The starting design is a 119-residue nanobody (VHH) against a DUF4327 family protein from Oscillatoriales. All structures and binding effects described here are computed, not measured.

Target sequence: MTQQVIHPMVKMQRQVRSLVESNLIKPSDSLWKIALLYGDEWPHWKKELLEFGFTTQDPISDLLAVEAWEEE

Starting design: QVQLVESGGGLVQAGGSLRLSCGASGTSYSVNPNGWYRQASGKQRELVASISESGRKAYADSVKGRFTISRDNAKNTVYLQMNSLKPEDTAVYYCKANDTTYDDGISYWGQGTQVTVSS

Predicted starting complex, target first:
Amino acid sequence: MTQQVIHPMVKMQRQVRSLVESNLIKPSDSLWKIALLYGDEWPHWKKELLEFGFTTQDPISDLLAVEAWEEE
Amino acid sequence: QVQLVESGGGLVQAGGSLRLSCGASGTSYSVNPNGWYRQASGKQRELVASISESGRKAYADSVKGRFTISRDNAKNTVYLQMNSLKPEDTAVYYCKANDTTYDDGISYWGQGTQVTVSS
């Protein structure tokens, strides 16, 4: 089976969307809440979010709204 | 102390185009405009597009393929080219900037510019 290369931010979105659908977090919660997904890797993923113009205080719904991630 | 100034809004026919601009005024070069959000009447503010200093971009589904965000680092200015406008794009458009002094980022918001798309 051929594996498609998935953008890392799309993987984050899928994991976060799963938590929202399970009612573990809400779309209105701050992005800080997703730190629990990443443990020791949170500083890296926080930096990626900041690079795309998010802050950790922004709502999770802003992350989930993105459909296109461009690297250039 | 720091002010974000949006411009380029207005009334336009469906199918038309507008270009929004946002610059930071004031003396803090750590405040970098990096995104556009919009709020239609009775709705919550939503992301439209964002851009990093390195040119990495994110677009919401509703504007993908129609809007293009860009940045002039020398002017510390961010732009939103809006093409193929639809009545659903009617909203107040807000510029957002992050203060890079803080690791977690602190957001600053402009006062907004009205975009109205008539059918």

Numbering runs sequentially along each chain, without an antibody scheme. The binder's CDR2 lies along the target's acidic tail, with binder K57 and Y59 making backbone hydrogen bonds to the stretch from target E67 to E70. The binder's framework residue L47 rests on target F54, while CDR3 reaches target K46, G53 and D58. Each variant edits the working design, meaning the best binder so far.

## Variant 1

Problem: Binder G55 grazes target E72, while binder K96 bonds to the target's G53 backbone and forms a salt bridge with its D58. What does G55R/K96L do?

Solution: Predicted binding is far weaker, and no reliable pose emerges. Leucine cannot make either of lysine's polar contacts, a plausible cause, though G55R may contribute.

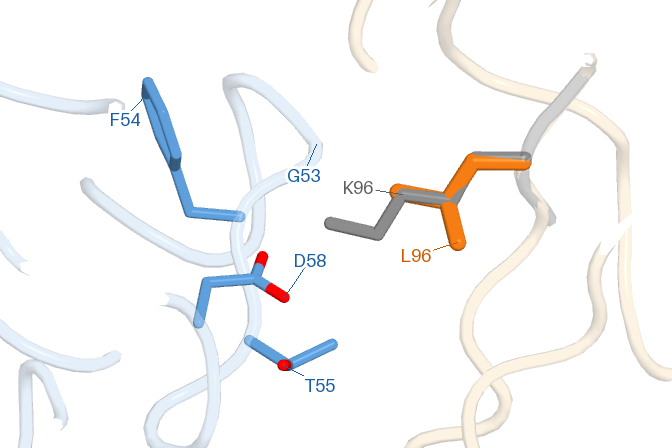
K96L is overlaid on the earlier pose near target G53 and D58, with the old side chain gray, the new one orange and target residues blue. Only one of the repeated predictions is pictured each time, with dashes for its possible hydrogen bonds; only those that persist from model to model count as bonds in the text.

## Variant 2

Problem: Binder R56 pairs with target E48 and E71, binder A58 sits against target V66 and W69, and binder K96 holds target G53 and D58. How does R56M/A58Y/K96Y fare?

Solution: It is computed to be highly unfavorable, with no dependable placement. Removing two positive charges probably hurts on this acidic surface, and tyrosine may crowd alanine's site.

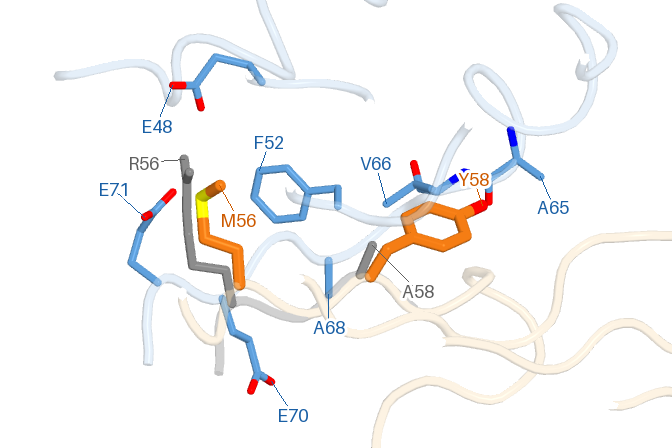
R56M/A58Y is overlaid on the earlier pose near target E48, F52, V66 and E71.

## Variant 3

Problem: Binder S54 brushes target E51 and E72, binder I106 target T55, and binder S107 target T55 and D58. Does S54E/I106L/S107H help?

Solution: It is predicted to diminish binding. Hydrogen bonds to target D62 and E51 appear elsewhere, but binder N98 loses its bond to the target's G53 backbone, which may matter more.

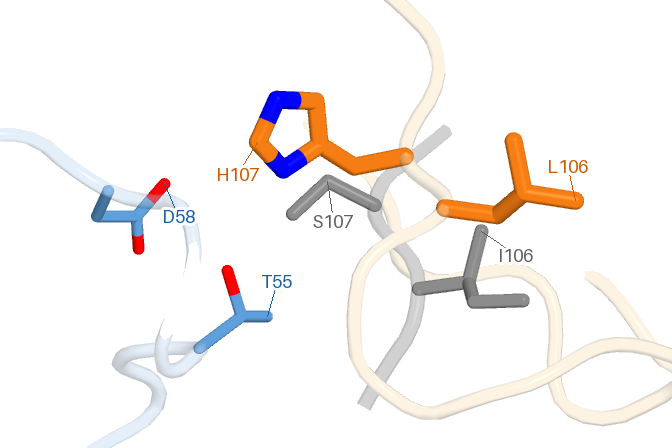
I106L/S107H is shown beside target T55 and D58.

## Variant 4

Problem: Binder S50 bonds to the target's F52 backbone, binder S52 skims target E51, and binder Y59 lies on target A68 and E70. What follows from S50F/S52H/Y59D?

Solution: Predicted binding is much weaker, and the pose is uncertain. Rings may not fit where the serines sit, and the acidic tail may repel aspartate.

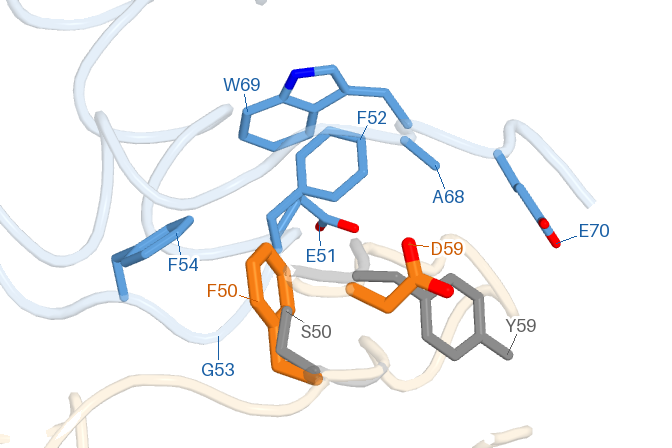
S50F/Y59D is overlaid on the earlier pose near target F52, A68 and E70.

## Variant 5

Problem: Binder R56 bridges target E48 and E71, and binder Y59 contacts target E67, A68 and E70. What happens when R56Y/Y59R swaps their side chains?

Solution: The swap is computed to be unfavorable. Binder R59 gains a salt bridge to target E70 but lets go of target A68, while binder Y56 lies against target H7, F52 and E71. The relocated charge apparently cannot replace the lost pairings.

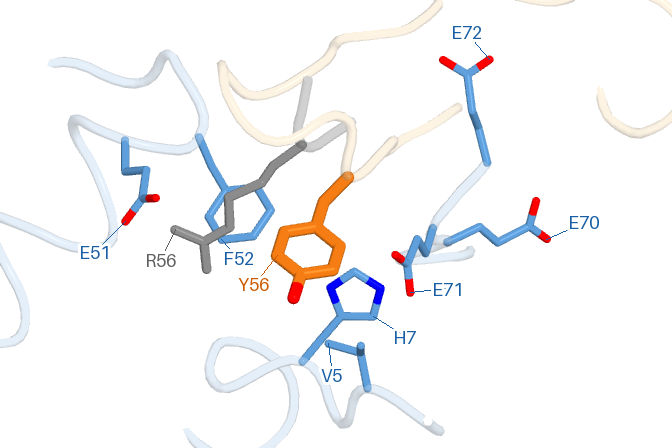
R56Y is shown among target H7, F52 and E71.

## Variant 6

Problem: Binder R56 pairs with target E48 and E71, and binder N98 bonds to the target's G53 backbone. What is the effect of R56I/N98H?

Solution: It is predicted to diminish binding sharply, leaving no trustworthy pose. Lost charge is a likely cause, although histidine may also disturb the backbone bond.

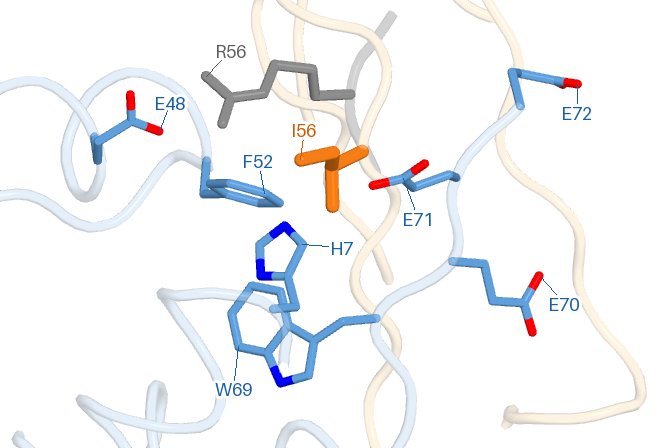
R56I appears with target E48, F52 and E71.

## Variant 7

Problem: Binder T101 has no lasting contact, and binder I106 and S107 lightly touch target T55. How does T101D/I106L/S107H compare?

Solution: Predicted binding is weaker. Binder H107 gains a hydrogen bond to target T55, but binder N98 loses target G53. Variant 3 shares this loss and I106L/S107H, suggesting that the pair unsettles CDR3.

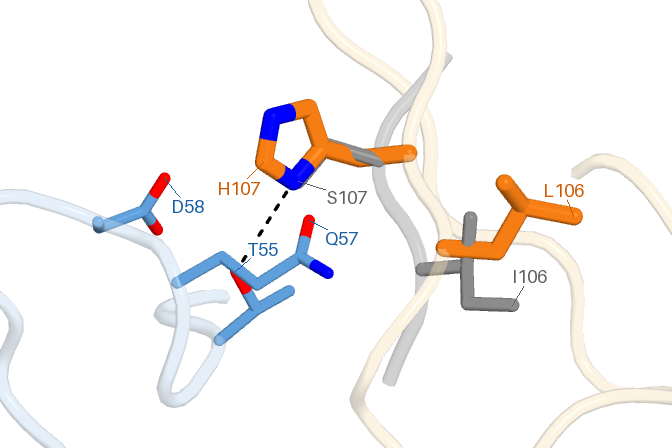
I106L/S107H appears with target T55, Q57 and D58.

## Variant 8

Problem: Binder R56 bridges target glutamates, binder D104 contacts target W32 and K46, and binder G105 grazes target L50 and T55. What do the aromatic edits R56F/D104F/G105Y do?

Solution: They are computed to be strongly unfavorable, and the binder cannot be placed reliably. Trading salt bridges for bulky rings in two loops probably explains this.

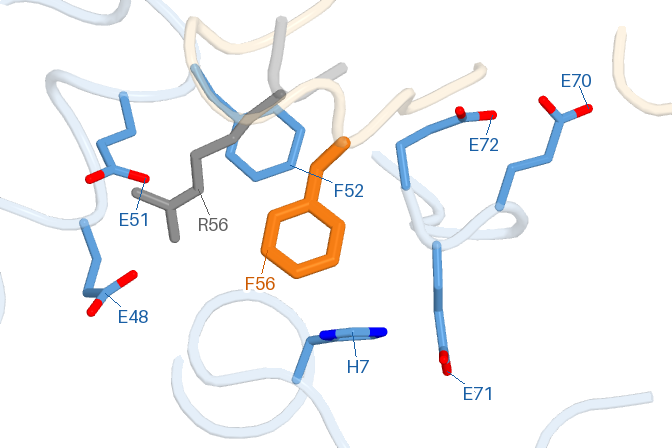
R56F is shown near target E48, F52 and E71.

## Variant 9

Problem: Binder P33 makes no consistent contact, and binder S107 skims target T55 and D58. What comes of P33A/S107A?

Solution: It is predicted to boost binding, and both edits enter the working design. The alanines contribute little contact, but binder N98 now presses on target G53 and bonds to the target's F54 backbone, while binder D104 bonds to target T56. The edits may help CDR3 settle.

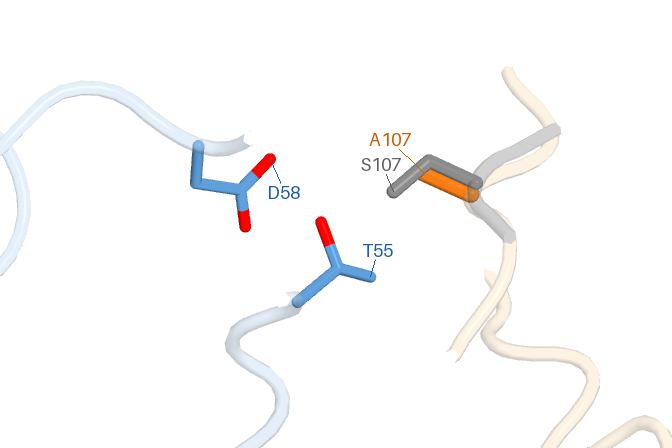
S107A is shown beside target T55 and D58.

## Variant 10

Problem: Binder S52 now rests on target E51, binder S54 hydrogen bonds to it, and binder G55 brushes target E72. Does S52R/S54V/G55R help?

Solution: Predicted binding is far weaker. The arginines reach target L50, E51, F52 and E72 without forming salt bridges, and the newly gained CDR3 contacts vanish. Added bulk may shift the binder.

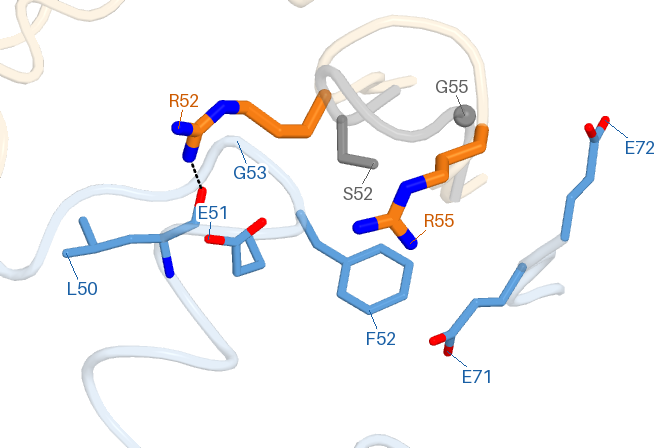
S52R/G55R appears with target L50, E51, F52 and E72.

## Variant 11

Problem: Binder G55 grazes target E72, while binder D104 pairs with target K46 and bonds to target T56. What does G55Y/D104A do?

Solution: Predicted binding is essentially unchanged, so the working design stays. Binder A104 still holds target T56 through its backbone, binder Y55 only skims the tail, and nearby contacts rearrange. This salt bridge seems dispensable.

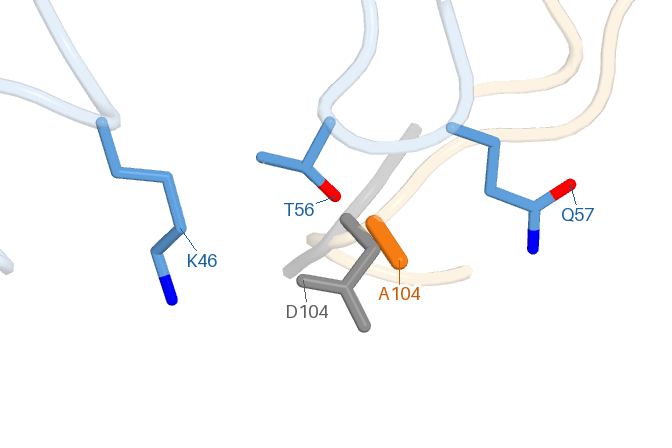
D104A is shown with target K46, T56 and Q57.

## Variant 12

Problem: Binder G55 lies by target E72, and binder R56 bridges target E48 and E71. How does G55Y/R56K fare?

Solution: It is computed to be unfavorable. Binder K56 pairs with target E48 and E51, giving up the bridge to target E71. Since G55Y also occurs in the neutral variant 11, lysine is the likelier cause, perhaps because it lacks arginine's reach and broad charged tip.

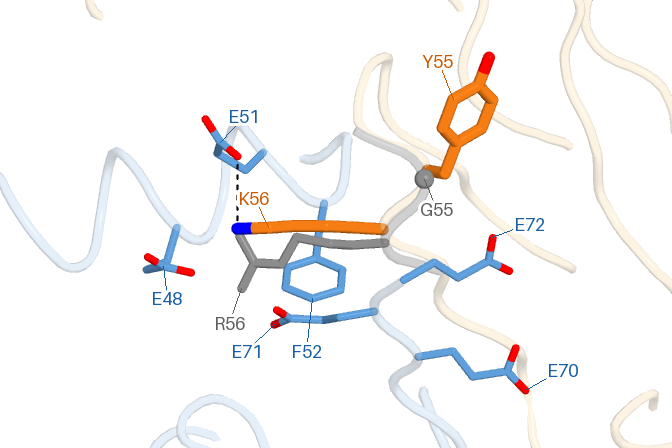
G55Y/R56K appears among target E48, E51, E71 and E72.

## Variant 13

Problem: Binder Y29 has no stable contact, binder E53 brushes target E51, and binder N98 bonds to the target backbone at G53 and F54. What follows from Y29F/E53S/N98T?

Solution: Predicted binding is stronger, and all three edits join the working design. Binder T98 keeps the hold on target G53, while binder F29 and S53 make no lasting contact. The contacts do not explain the gain, though removing an acid near target E51 may ease repulsion.

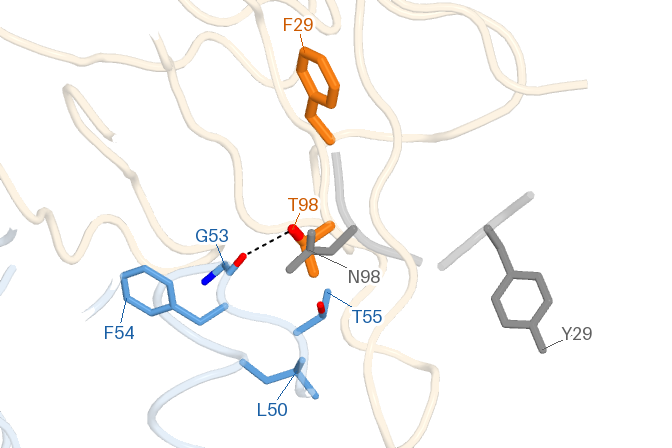
Y29F/N98T is shown with target L50, G53, F54 and T55.

## Variant 14

Problem: Binder A33 skims target L50 through G53, binder R56 pairs with target E48 and E71, and binder T98 bonds to target G53. What is the effect of A33V/R56I/T98F?

Solution: It is predicted to diminish binding greatly. Binder I56 and F98 still touch the target but lose the polar bonds, and other CDR3 contacts with target K46, L50 and T56 drop away. Nonpolar contact seems a poor substitute.

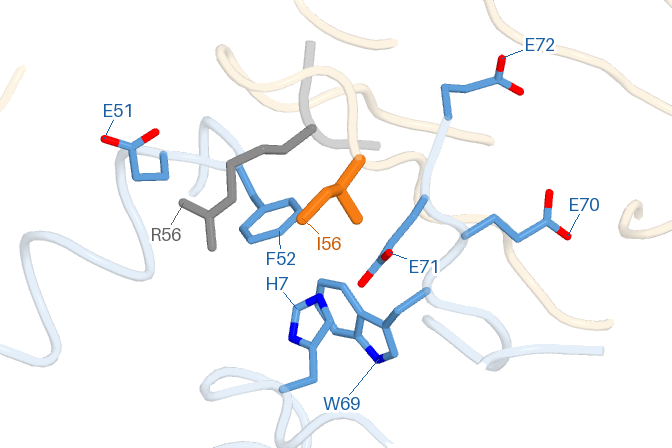
R56I appears near target H7, F52 and E71.

## Variant 15

Problem: Binder S52 and G55 graze target E51 and E72 respectively, and binder D103 forms a salt bridge with target K46. How does S52D/G55Y/D103L compare?

Solution: Predicted binding is much weaker. Binder D52 sits near the likewise negative target E51, binder L103 holds target K46 only through its backbone, and binder R56 loses its bridge to target E71. Poorer charge matching is the likely reason.

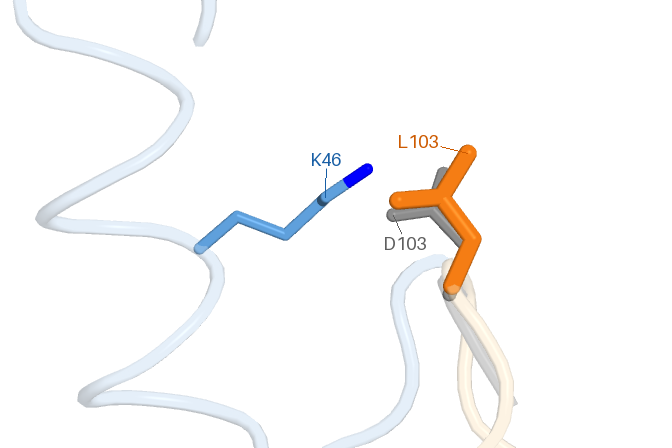
D103L is shown beside target K46.

## Variant 16

Problem: Binder S50 bonds to the target's F52 backbone, binder R56 bridges target glutamates, and binder T100 rests on target L50. What comes of S50G/R56I/T100L?

Solution: It is computed to be very unfavorable. Binder L100 still meets target L50, and binder I56 lies on target H7 and F52. The missing salt bridges and serine hydrogen bond probably account for the decline.

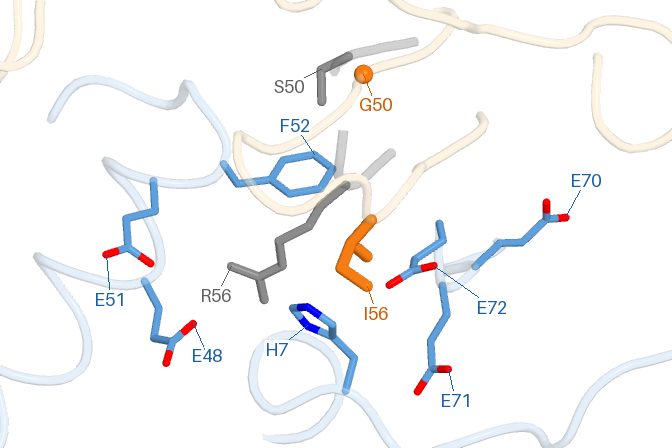
S50G/R56I appears with target H7, E48, F52 and E71.

## Variant 17

Problem: Binder R56 pairs with target E48 and E71, and binder G105 lightly touches target L50 and T55. Does R56Y/G105R help?

Solution: It is predicted to diminish binding substantially. Binder Y56 packs without salt bridges, binder R105 hardly reaches target T55, and CDR3 loses contacts with target K46, L50 and T56. Where the arginine sits appears to matter more than net charge.

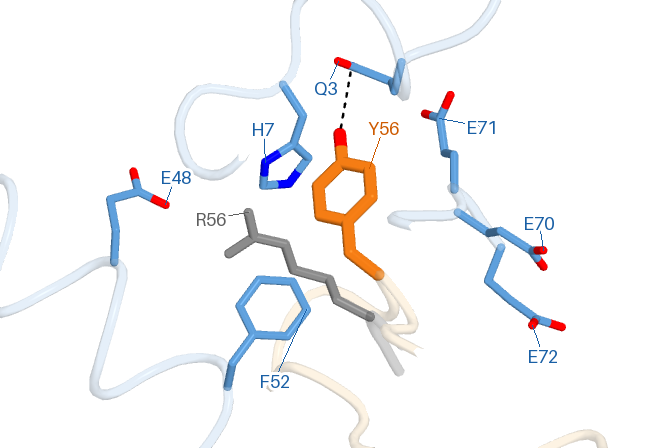
R56Y is shown among target H7, E48, F52 and E71.

## Variant 18

Problem: Binder S52 brushes target E51, while binder Y59 and T100 lie against target E70 and L50 respectively. What does S52M/Y59H/T100L do?

Solution: Predicted binding is far weaker. Binder M52 and L100 add packing around target E51, and binder H59 bonds to target E70. However, binder D103 loses its bridge to target K46 and binder D104 its hold on target T56, suggesting that the local gains displace CDR3.

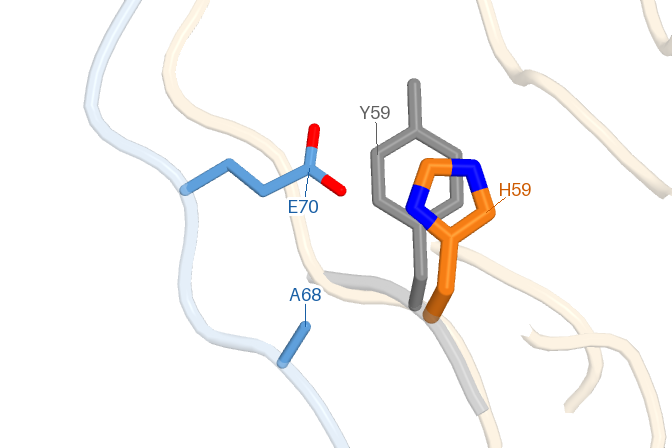
Y59H appears beside target A68 and E70.

## The final design and what the target wants

The best design is variant 13, which carries Y29F/P33A/E53S/N98T/S107A. Its predicted binding is far stronger than the starting design's, and its interface is modelled with confidence.

Final design: QVQLVESGGGLVQAGGSLRLSCGASGTSFSVNANGWYRQASGKQRELVASISSSGRKAYADSVKGRFTISRDNAKNTVYLQMNSLKPEDTAVYYCKATDTTYDDGIAYWGQGTQVTVSS

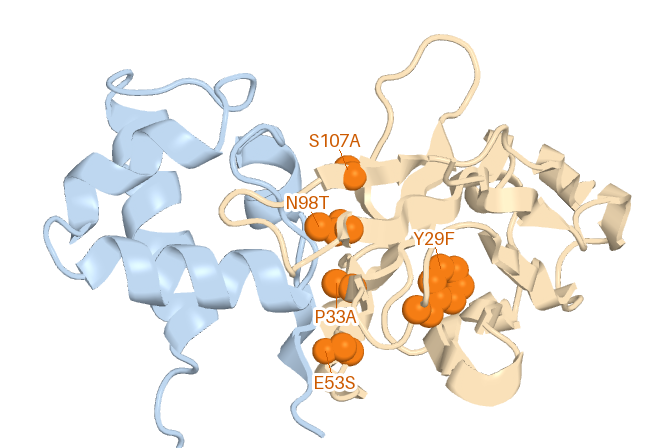
The final complex shows the target in pale blue, the binder in pale orange and the changed side chains as orange spheres.

The predictions favor precisely placed charges: binder R56 against target E48 and E71, binder K96 against target D58, and binder D103 against target K46. The case for R56 is strongest, since every variant replacing it fares worse, even with lysine. Because edits always come in groups, each single-position preference remains an inference.

They also favor a close fit to the target backbone. Binder S50 and T98 offer small polar side chains to target F52 and G53, while the backbones of binder K57 and Y59 pair with the tail. Binder position 104 bonds to target T56 through its backbone and appears to tolerate alanine. Binder L47, a small A58 and the ring of Y59 supply packing.

The predictions discourage bulk at binder positions 50, 52 and 98, acids facing target glutamates, and the I106L/S107H pair. The favorable variants make modest edits, mostly at the margins, and leave CDR2 on the acidic tail and CDR3 against the target loop from G53 to D58.